Refining a minibinder against the nickel chaperone HypA

The target was HypA from an Acidimicrobiia bacterium, a chaperone that helps deliver nickel to maturing hydrogenases. The sequence used may cover just one domain of the protein.

Target sequence: MHEQSLVDDLVRKAKDAAFAEGATGVAGVHVTLGAMSHLSAEVLTEAFQRATHGSLLEGAELVIDVTSAIDDPHAQSVILTAVDVVV

The starting design was a minibinder of 92 residues: NGEKILRRKGKITKRKPILKSEEEKKKFEKIRKILEEILEEIKGDEEKKELREAAEKILRAANIILEDYEEWLKNGGKPIYDEEYKEIEEIQ

Co-folded model of the target and the binder:
């Protein structure tokens, strides 16, 4: 599933950010969904829960911003904009 | 009390084009051409300003879609990643 693979990649990047800071946990993950990104907030949330189950990120708040501009250069993108790590 | 939350701000962009084939690309190229013809036909017609702006937006989106497909092909058919990290801040 293309959606799960993309979310797995984002979770991996969030884990890398947490490890780089020596974190004991992740409190939040901030994502922007482009208008043509192939993902809804609902699908992203379900995939995120699946990808984080049993991991450092389990229970992290997923903050999603959905954009509507089809002519945005990032309209086809999913963007990890911030990771909140507990240190 | 000893714990604190750090926000690592950045931009990690992953994108994959909507177009999956040369056949779909050709269809979008036809759409682009038709839009360009419409925009030329209504050029300077102030009564159709709102139509022109809508058509221009669709044309920009079509160009982005086509460009992303070509970039994806140049990337060996793999998703394109852009990474930029800017700052870390403490939040509470």
């Amino acid at each position: 599933m293309h959606e799960q693979s993309l979310v797995d990649d984002l979770v991996r990047k969030a884990k890398d950010a947490a490890f780089a800071e020596g974190a004991t946990g992740v409190a939040g993950v901030h994502v922007t969904l482009g208008a043509m990104s192939h993902l809804s907030a609902e699908v992203l949330t379900e995939a995120f829960q699946r990808a984080t189950h049993g991991s450092l990120l389990e229970g992290a708040e997923l903050v999603i911003d959905v954009t509507s501009a089809i002519d945005d250069p990032h309209a086809q993108s999913v963007i990890l904009t911030a990771v909140d790590v507990v240190v | 009390n000893g714990e604190k939350i750090l926000r690592r701000k950045g931009k990690i962009t992953k994108r994959k084009p909507i177009l999956k084939s040369e056949e779909e690309k050709k269809k979008f190229e036809k759409i682009r051409k038709i839009l360009e013809e419409i925009l030329e036909e209504i050029k300077g017609d102030e009564e159709k300003k709102e139509l022109r702006e809508a058509a221009e937006k669709i044309l920009r989106a079509a160009n982005i879609i086509l460009e992303d497909y070509e970039e994806w092909l140049k990337n060996g058919g793999k998703p394109i990643y852009d990474e930029e990290y800017k700052e870390i801040e403490e939040i509470q």

The site ran along an exposed strand of the target, roughly S77 to V87, with a helix beside it carrying L6, D9, K13 and A17, and nearby loops carrying M36, H38 and I70 to Q76. The binder paired its first strand with that target strand through backbone hydrogen bonds. Its second helix lay against the loops, and its second strand reached the target helix.

All structures and changes in binding described here were predicted by computation, and none was measured. Each candidate was made from the best design so far, the working design, and compared with it.

The first candidate was E3K, and predicted affinity stayed about the same. In the binder's opening loop, glutamate and lysine both rested against the target's V86. Valine has no charge to complement, so the reversal probably mattered little to this contact. The starting design was kept.

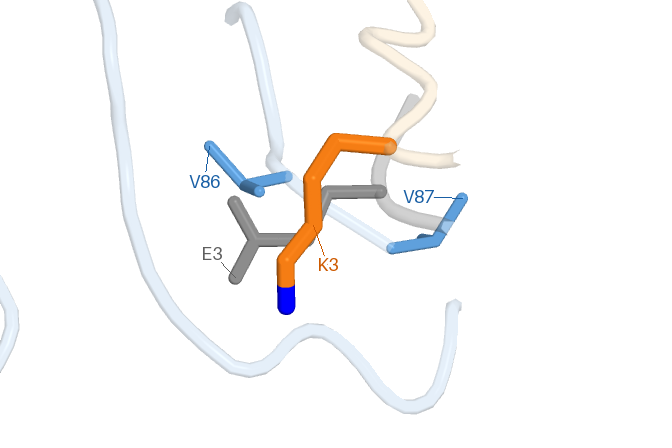
E3K near the target's V86 and V87, with the old side chain in gray, the new one in orange and target residues in blue. These views use one predicted model apiece and draw its polar contacts as dashes; the text follows the consensus of the predictions, so the two can differ.

R7M, in the binder's first strand, was expected to reduce affinity. The arginine had formed a salt bridge with the target's D84, hydrogen-bonded to H30 and lain against A82. With methionine, the model found no reliable bound arrangement. Methionine is long and flexible but uncharged, which suggests that this spot needed arginine's polar tip. R7 stayed.

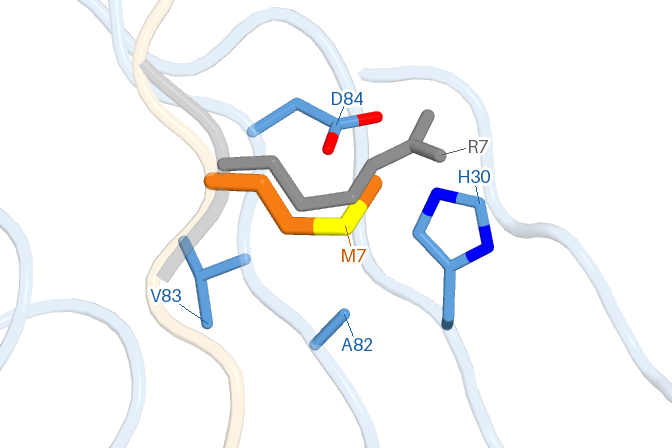
R7M beside the target's H30, A82, V83 and D84.

P17Y was predicted to be harmless, though no help. This position, in the loop after the binder's first strand, only grazed the target's Q76 with either side chain, so the aromatic ring found little to do. Elsewhere, the binder's R15 and D68 stopped packing against the target's S77 and Q76, respectively, at no evident cost. Proline was retained.

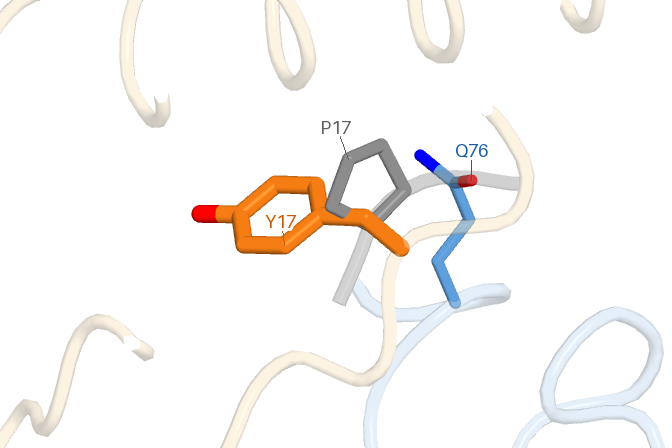
P17Y near the target's Q76.

With I88V, the design was about as likely to bind as before, by the model. Isoleucine, in the binder's second strand, had only brushed the target's E21, whereas the smaller valine settled against it. A nonpolar side chain offers little to a glutamate's charge, which may be why closer contact brought no gain. The substitution was not kept.

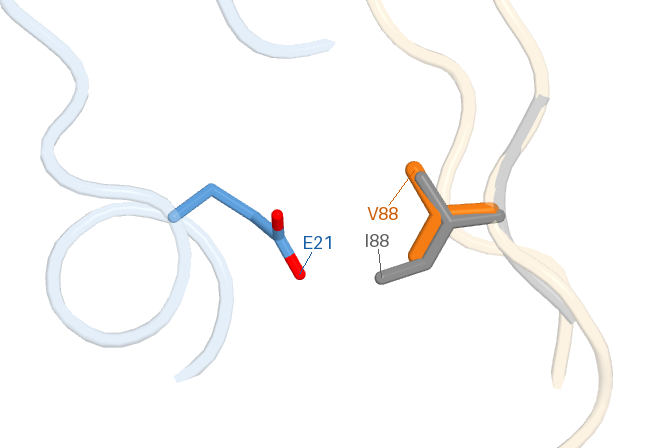
I88V next to the target's E21.

I12E was expected to hurt. In the binder's first strand, isoleucine had nestled against the target's L80 and K13 while its backbone hydrogen-bonded to L80. The glutamate version could not be placed on the target with confidence. Although a nearby lysine might seem inviting to an acid, much of lysine's side chain is hydrocarbon, and a charge between it and a leucine would probably be costly to bury. I12 remained.

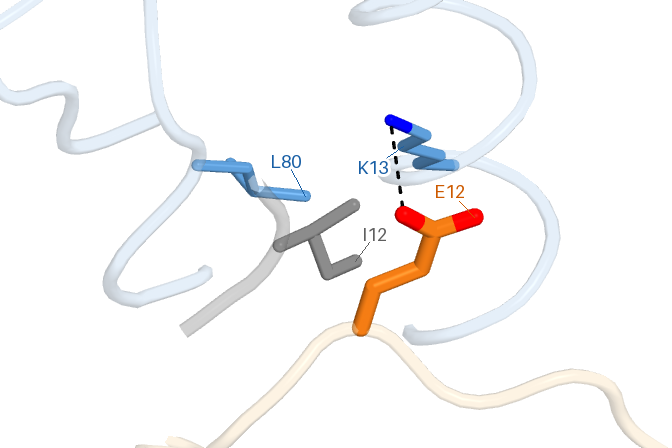
I12E with the target's K13 and L80.

R60Y made the design less likely to bind, by the model. From the binder's second helix, arginine had lain against the target's D71 and formed a salt bridge with it. Tyrosine yielded no dependable model of the complex. Its hydroxyl can donate a hydrogen bond but supplies no positive charge, so losing the ion pair was a plausible cause. The working design kept R60.

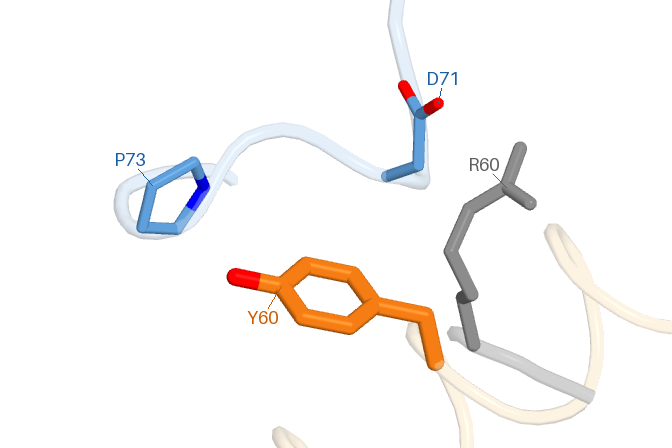
R60Y near the target's D71 and P73.

For G2A, predicted affinity hardly moved. Glycine, at the tip of the binder, had been only marginally in touch with the target's V87, and alanine made no lasting contact at all. The binder's K4 also stopped packing on V87. This end of the chain seemed to contribute little, and alanine was not adopted.

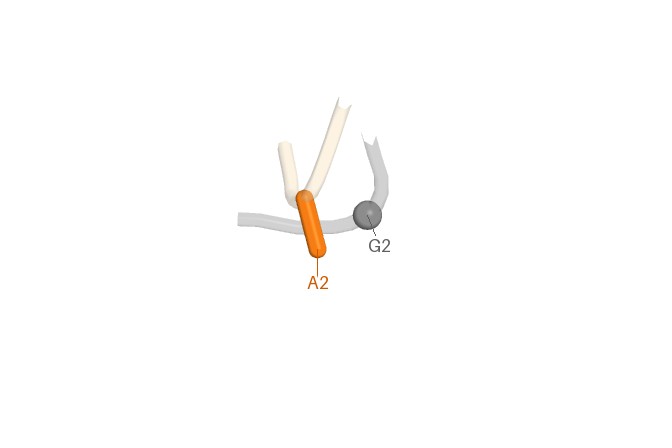
G2A, with no target residue close enough to be drawn.

G10M was expected to enhance affinity by a large margin. Glycine, midway along the binder's first strand, had offered only a backbone hydrogen bond to the target's T81. Methionine preserved that bond and spread its side chain over L80, T81, A82 and V83. The likely explanation was that it filled a largely nonpolar space that glycine had left empty, and it may also have steadied the strand, since glycine is a poor strand former.

Nearby contacts shifted too. The binder's I88 came to rest on the target's E21, while the binder's R8 left the target's A17 and the binder's K11 left the target's I79. This candidate became the working design.

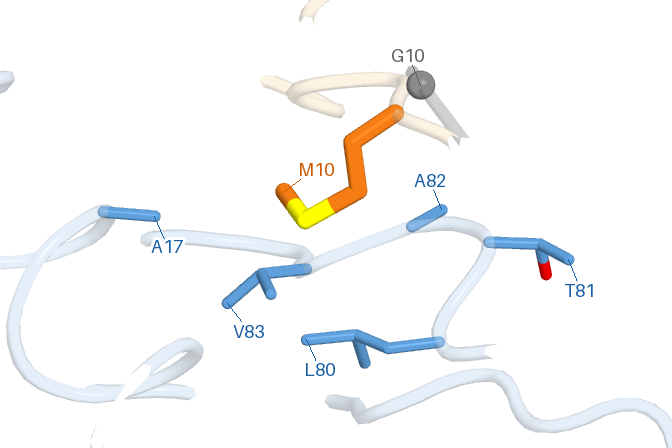
G10M among the target's A17, L80, T81, A82 and V83.

R8W was expected neither to help nor to hurt. In the working design, this arginine of the first strand formed a salt bridge with the target's E21. Tryptophan lay against A17, A20 and E21 instead, keeping the backbone bond to V83. Meanwhile the binder's M10, I88 and I91 lost their contacts with the target's A82, E21 and D84, respectively. The new packing may simply have balanced the losses, and R8 stayed.

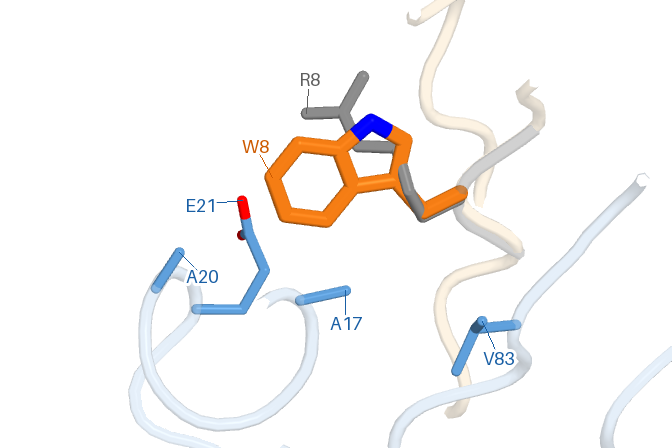
R8W beside the target's A17, A20, E21 and V83.

Predicted affinity was lower with I12V. Valine touched the same target residues as isoleucine, K13 and L80, and kept the backbone bond to L80. The only contact lost was between the binder's M10 and the target's A82, which had also gone in R8W without a net penalty, so the contacts alone did not explain the result. Valine is one carbon smaller and may have filled the space less snugly. Together with I12E, this suggested that the position needed both nonpolar character and enough bulk. Isoleucine was retained.

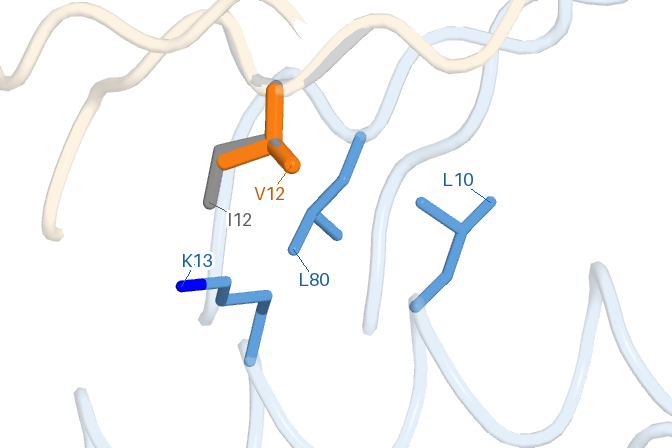
I12V with the target's L10, K13 and L80.

I91F, near the end of the binder's second strand, was predicted to be harmful. Isoleucine had leaned on the target's D84, whereas phenylalanine held no stable contact with the target. The rigid ring may have fitted poorly here. Loss of the contact was unlikely to be the whole reason, since R8W had also removed it. I91 was kept.

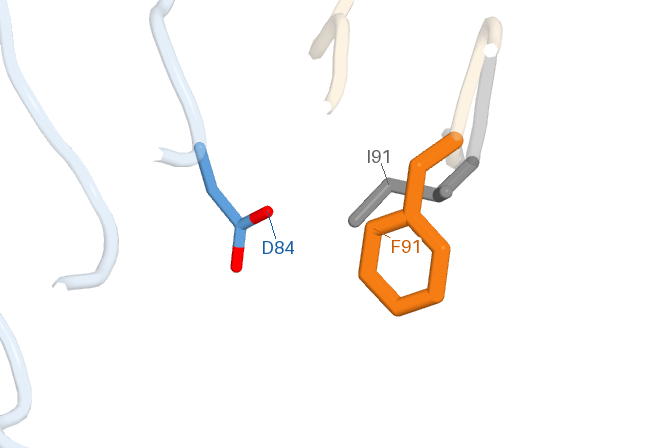
I91F near the target's D84.

I88V was tried again, now with M10 present, and left predicted affinity essentially unchanged. This time isoleucine was the one resting on the target's E21, and valine only skimmed it. The binder's R7 also packed less against the target's D84. In neither background did the closeness of position 88 to E21 seem to matter much, and the working design stood.

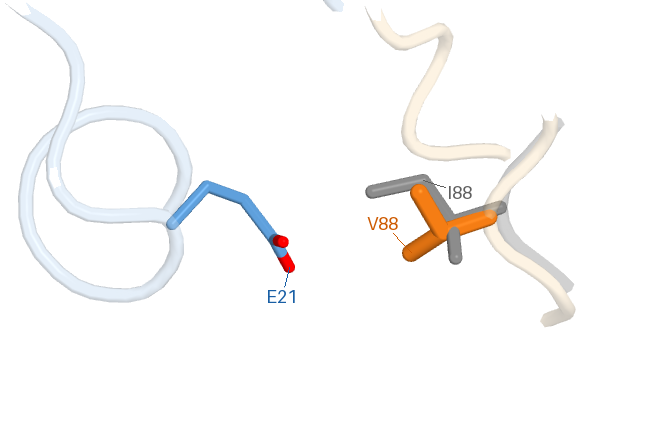
I88V and the target's E21, in the design carrying M10.

K16E was predicted to be helpful. Lysine, in the loop just past the binder's first strand, had hovered near the target's M1, H2, H38 and Q76 without engaging them firmly. Glutamate made a hydrogen bond to H2, and its backbone bonded to the backbone of Q76, in effect lengthening the strand pairing. An acid plausibly suited these surroundings better, since histidines can donate hydrogen bonds and the target's amino terminus was close by.

The gain came even though the binder's K14 lost its salt bridge with the target's D9, and the binder's R15 moved off the target's S77. The working design now carried G10M+K16E.

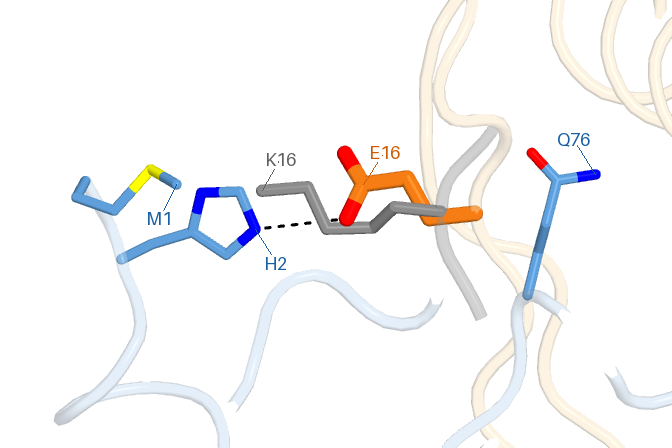
K16E near the target's M1, H2 and Q76.

With K14W, predicted affinity was higher. Lysine at this position in the first strand, no longer paired with the target's D9, had packed only on the target's L6. Tryptophan covered L6, D9, L10 and K13 along the target helix and preserved the backbone bond to V78. Its broad ring probably suited a surface made of leucines and the hydrocarbon portions of charged side chains.

Around it, the binder's Y81 gained a hydrogen bond to the target's K13, and the binder's E16 and I64 picked up packing on the target's H38 and D72, respectively. The binder's T13 let go of the target's I79, and the binder's I18 drew away from the target's M36 and H38. The substitution was carried forward, giving G10M+K16E+K14W.

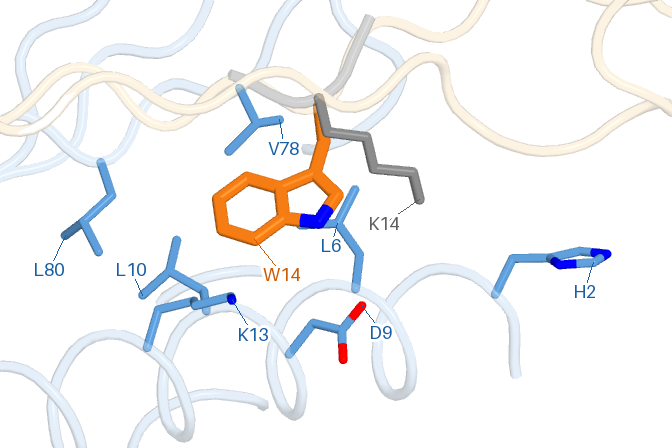
K14W with the target's H2, L6, D9, L10, K13, V78 and L80.

K4N had no clear effect on predicted affinity. At the start of the binder's first strand, asparagine gave up lysine's packing on the target's V87 but kept the backbone hydrogen bond to it. The side-chain contact appeared dispensable, as it had with G2A. The working design was unchanged.

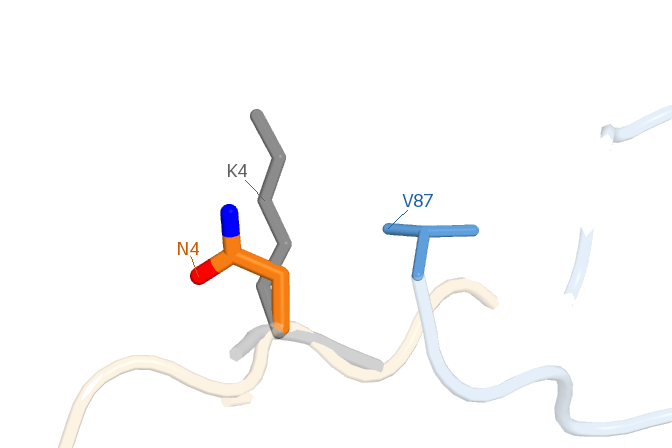
K4N beside the target's V87.

I5V was predicted to be harmless but brought no advantage. Both branched side chains suit a strand, and both lay against the target's D84, while the binder's E16 gained some packing on the target's H2. The same trimming that had been unfavorable at position 12 was tolerated here, perhaps because this contact demanded a less exact fit. I5 stayed.

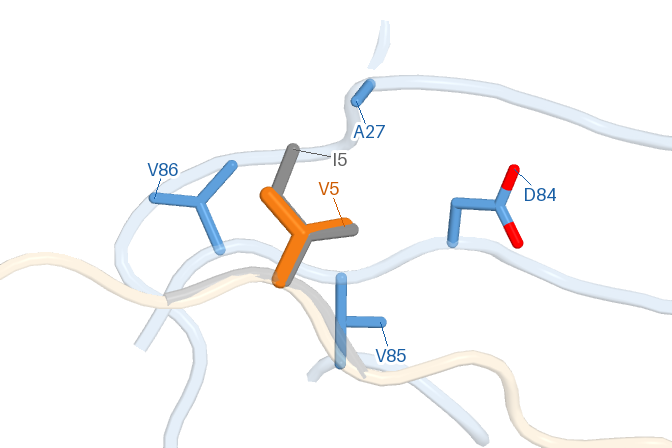
I5V near the target's A27, D84, V85 and V86.

K11R left the design neither more nor less likely to bind, by the model. Lysine, in the binder's first strand, had packed on the target's H74 and hydrogen-bonded to it. Arginine kept the positive charge but lay on the target's I79 instead. One modest interaction seemed to replace another, and lysine was retained.

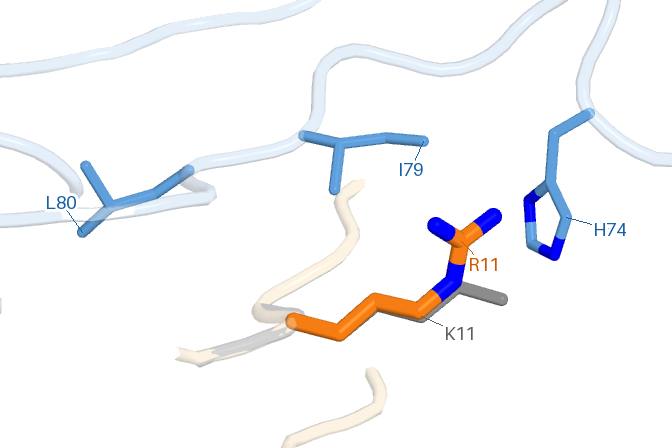
K11R with the target's H74, I79 and L80.

L6F, also in the binder's first strand, was expected to make little difference. Like leucine, phenylalanine packed on the target's V87 and kept the backbone bond to V85. The binder's I5 gained contact with the target's A27, and the binder's E16 and P79 with the target's H2, while the binder's K4 lost its packing on V87. Either hydrophobic side chain apparently served, and the added contacts did not translate into a better outcome. Leucine was kept.

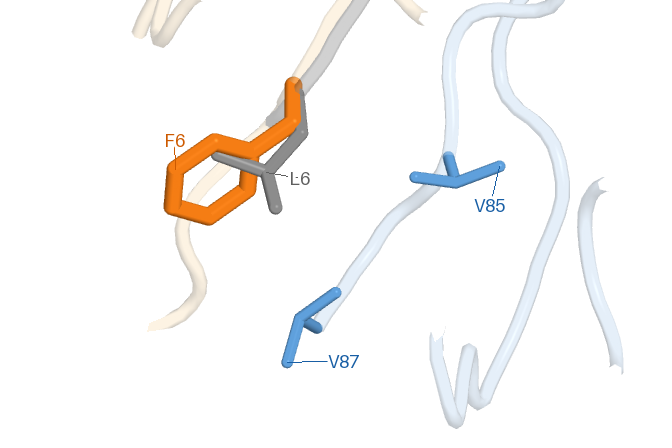
L6F against the target's V85 and V87.

For K11M, predicted affinity was again about level. Methionine could not reproduce the hydrogen bond to the target's H74, but it packed on both H74 and I79, and the binder's E16 gained packing on the target's H2. Since lysine, arginine and methionine fared alike, neither the charge nor that hydrogen bond seemed essential at position 11. The substitution was not taken up.

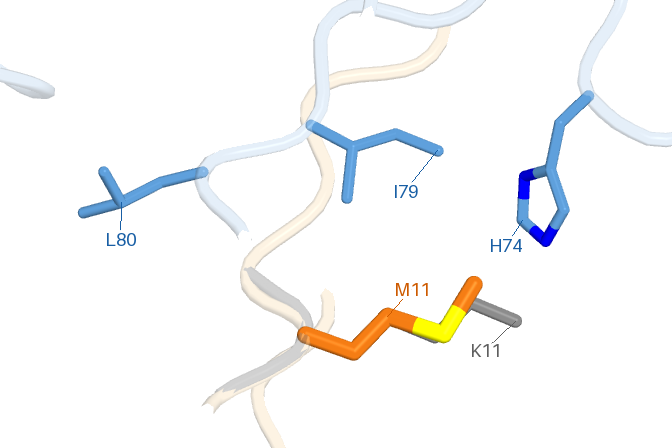
K11M with the target's H74, I79 and L80.

The best design overall was therefore G10M+K16E+K14W. Its interface was modelled with confidence, and it was far more likely to bind than the starting design, by the model.

Final sequence: NGEKILRRKMKITWREPILKSEEEKKKFEKIRKILEEILEEIKGDEEKKELREAAEKILRAANIILEDYEEWLKNGGKPIYDEEYKEIEEIQ

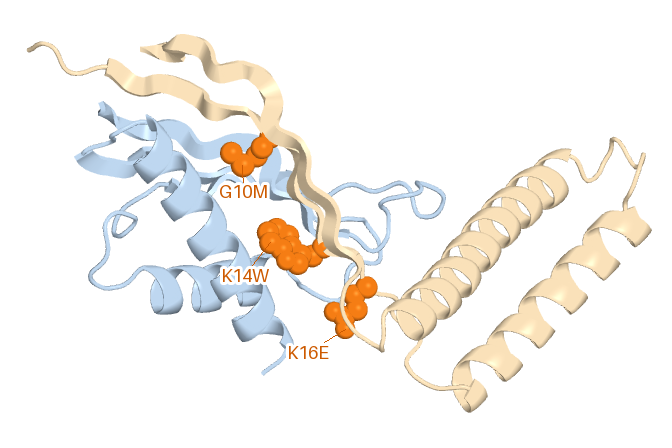
The whole final complex, with the target in pale blue, the binder in pale orange and the side chains that differ from the start as orange spheres.

For this target, the predictions favored a binder strand paired along the exposed edge from Q76 to V87, with substantial nonpolar side chains at binder positions 10, 12 and 14. Methionine at 10 covered the target's L80 to V83 and gave the largest predicted gain. Isoleucine at 12 sat against the target's L80 and K13, and tryptophan at 14 covered the target helix from L6 to K13.

Around that core, the predictions favored specific polar partners: arginine at binder position 7 for the target's D84 and H30, arginine at 60 for its D71, and glutamate at 16 near its histidines. That glutamate's hydrogen bond went to H38 in the final model rather than H2, so its exact partner was less certain.

They argued against leaving glycine at binder position 10, shrinking or charging position 12, replacing the arginines at 7 and 60 with uncharged residues, and putting phenylalanine in place of isoleucine at 91. Binder positions 2 to 6, 8, 11, 17 and 88 tolerated the substitutions tried, but offered no predicted gain.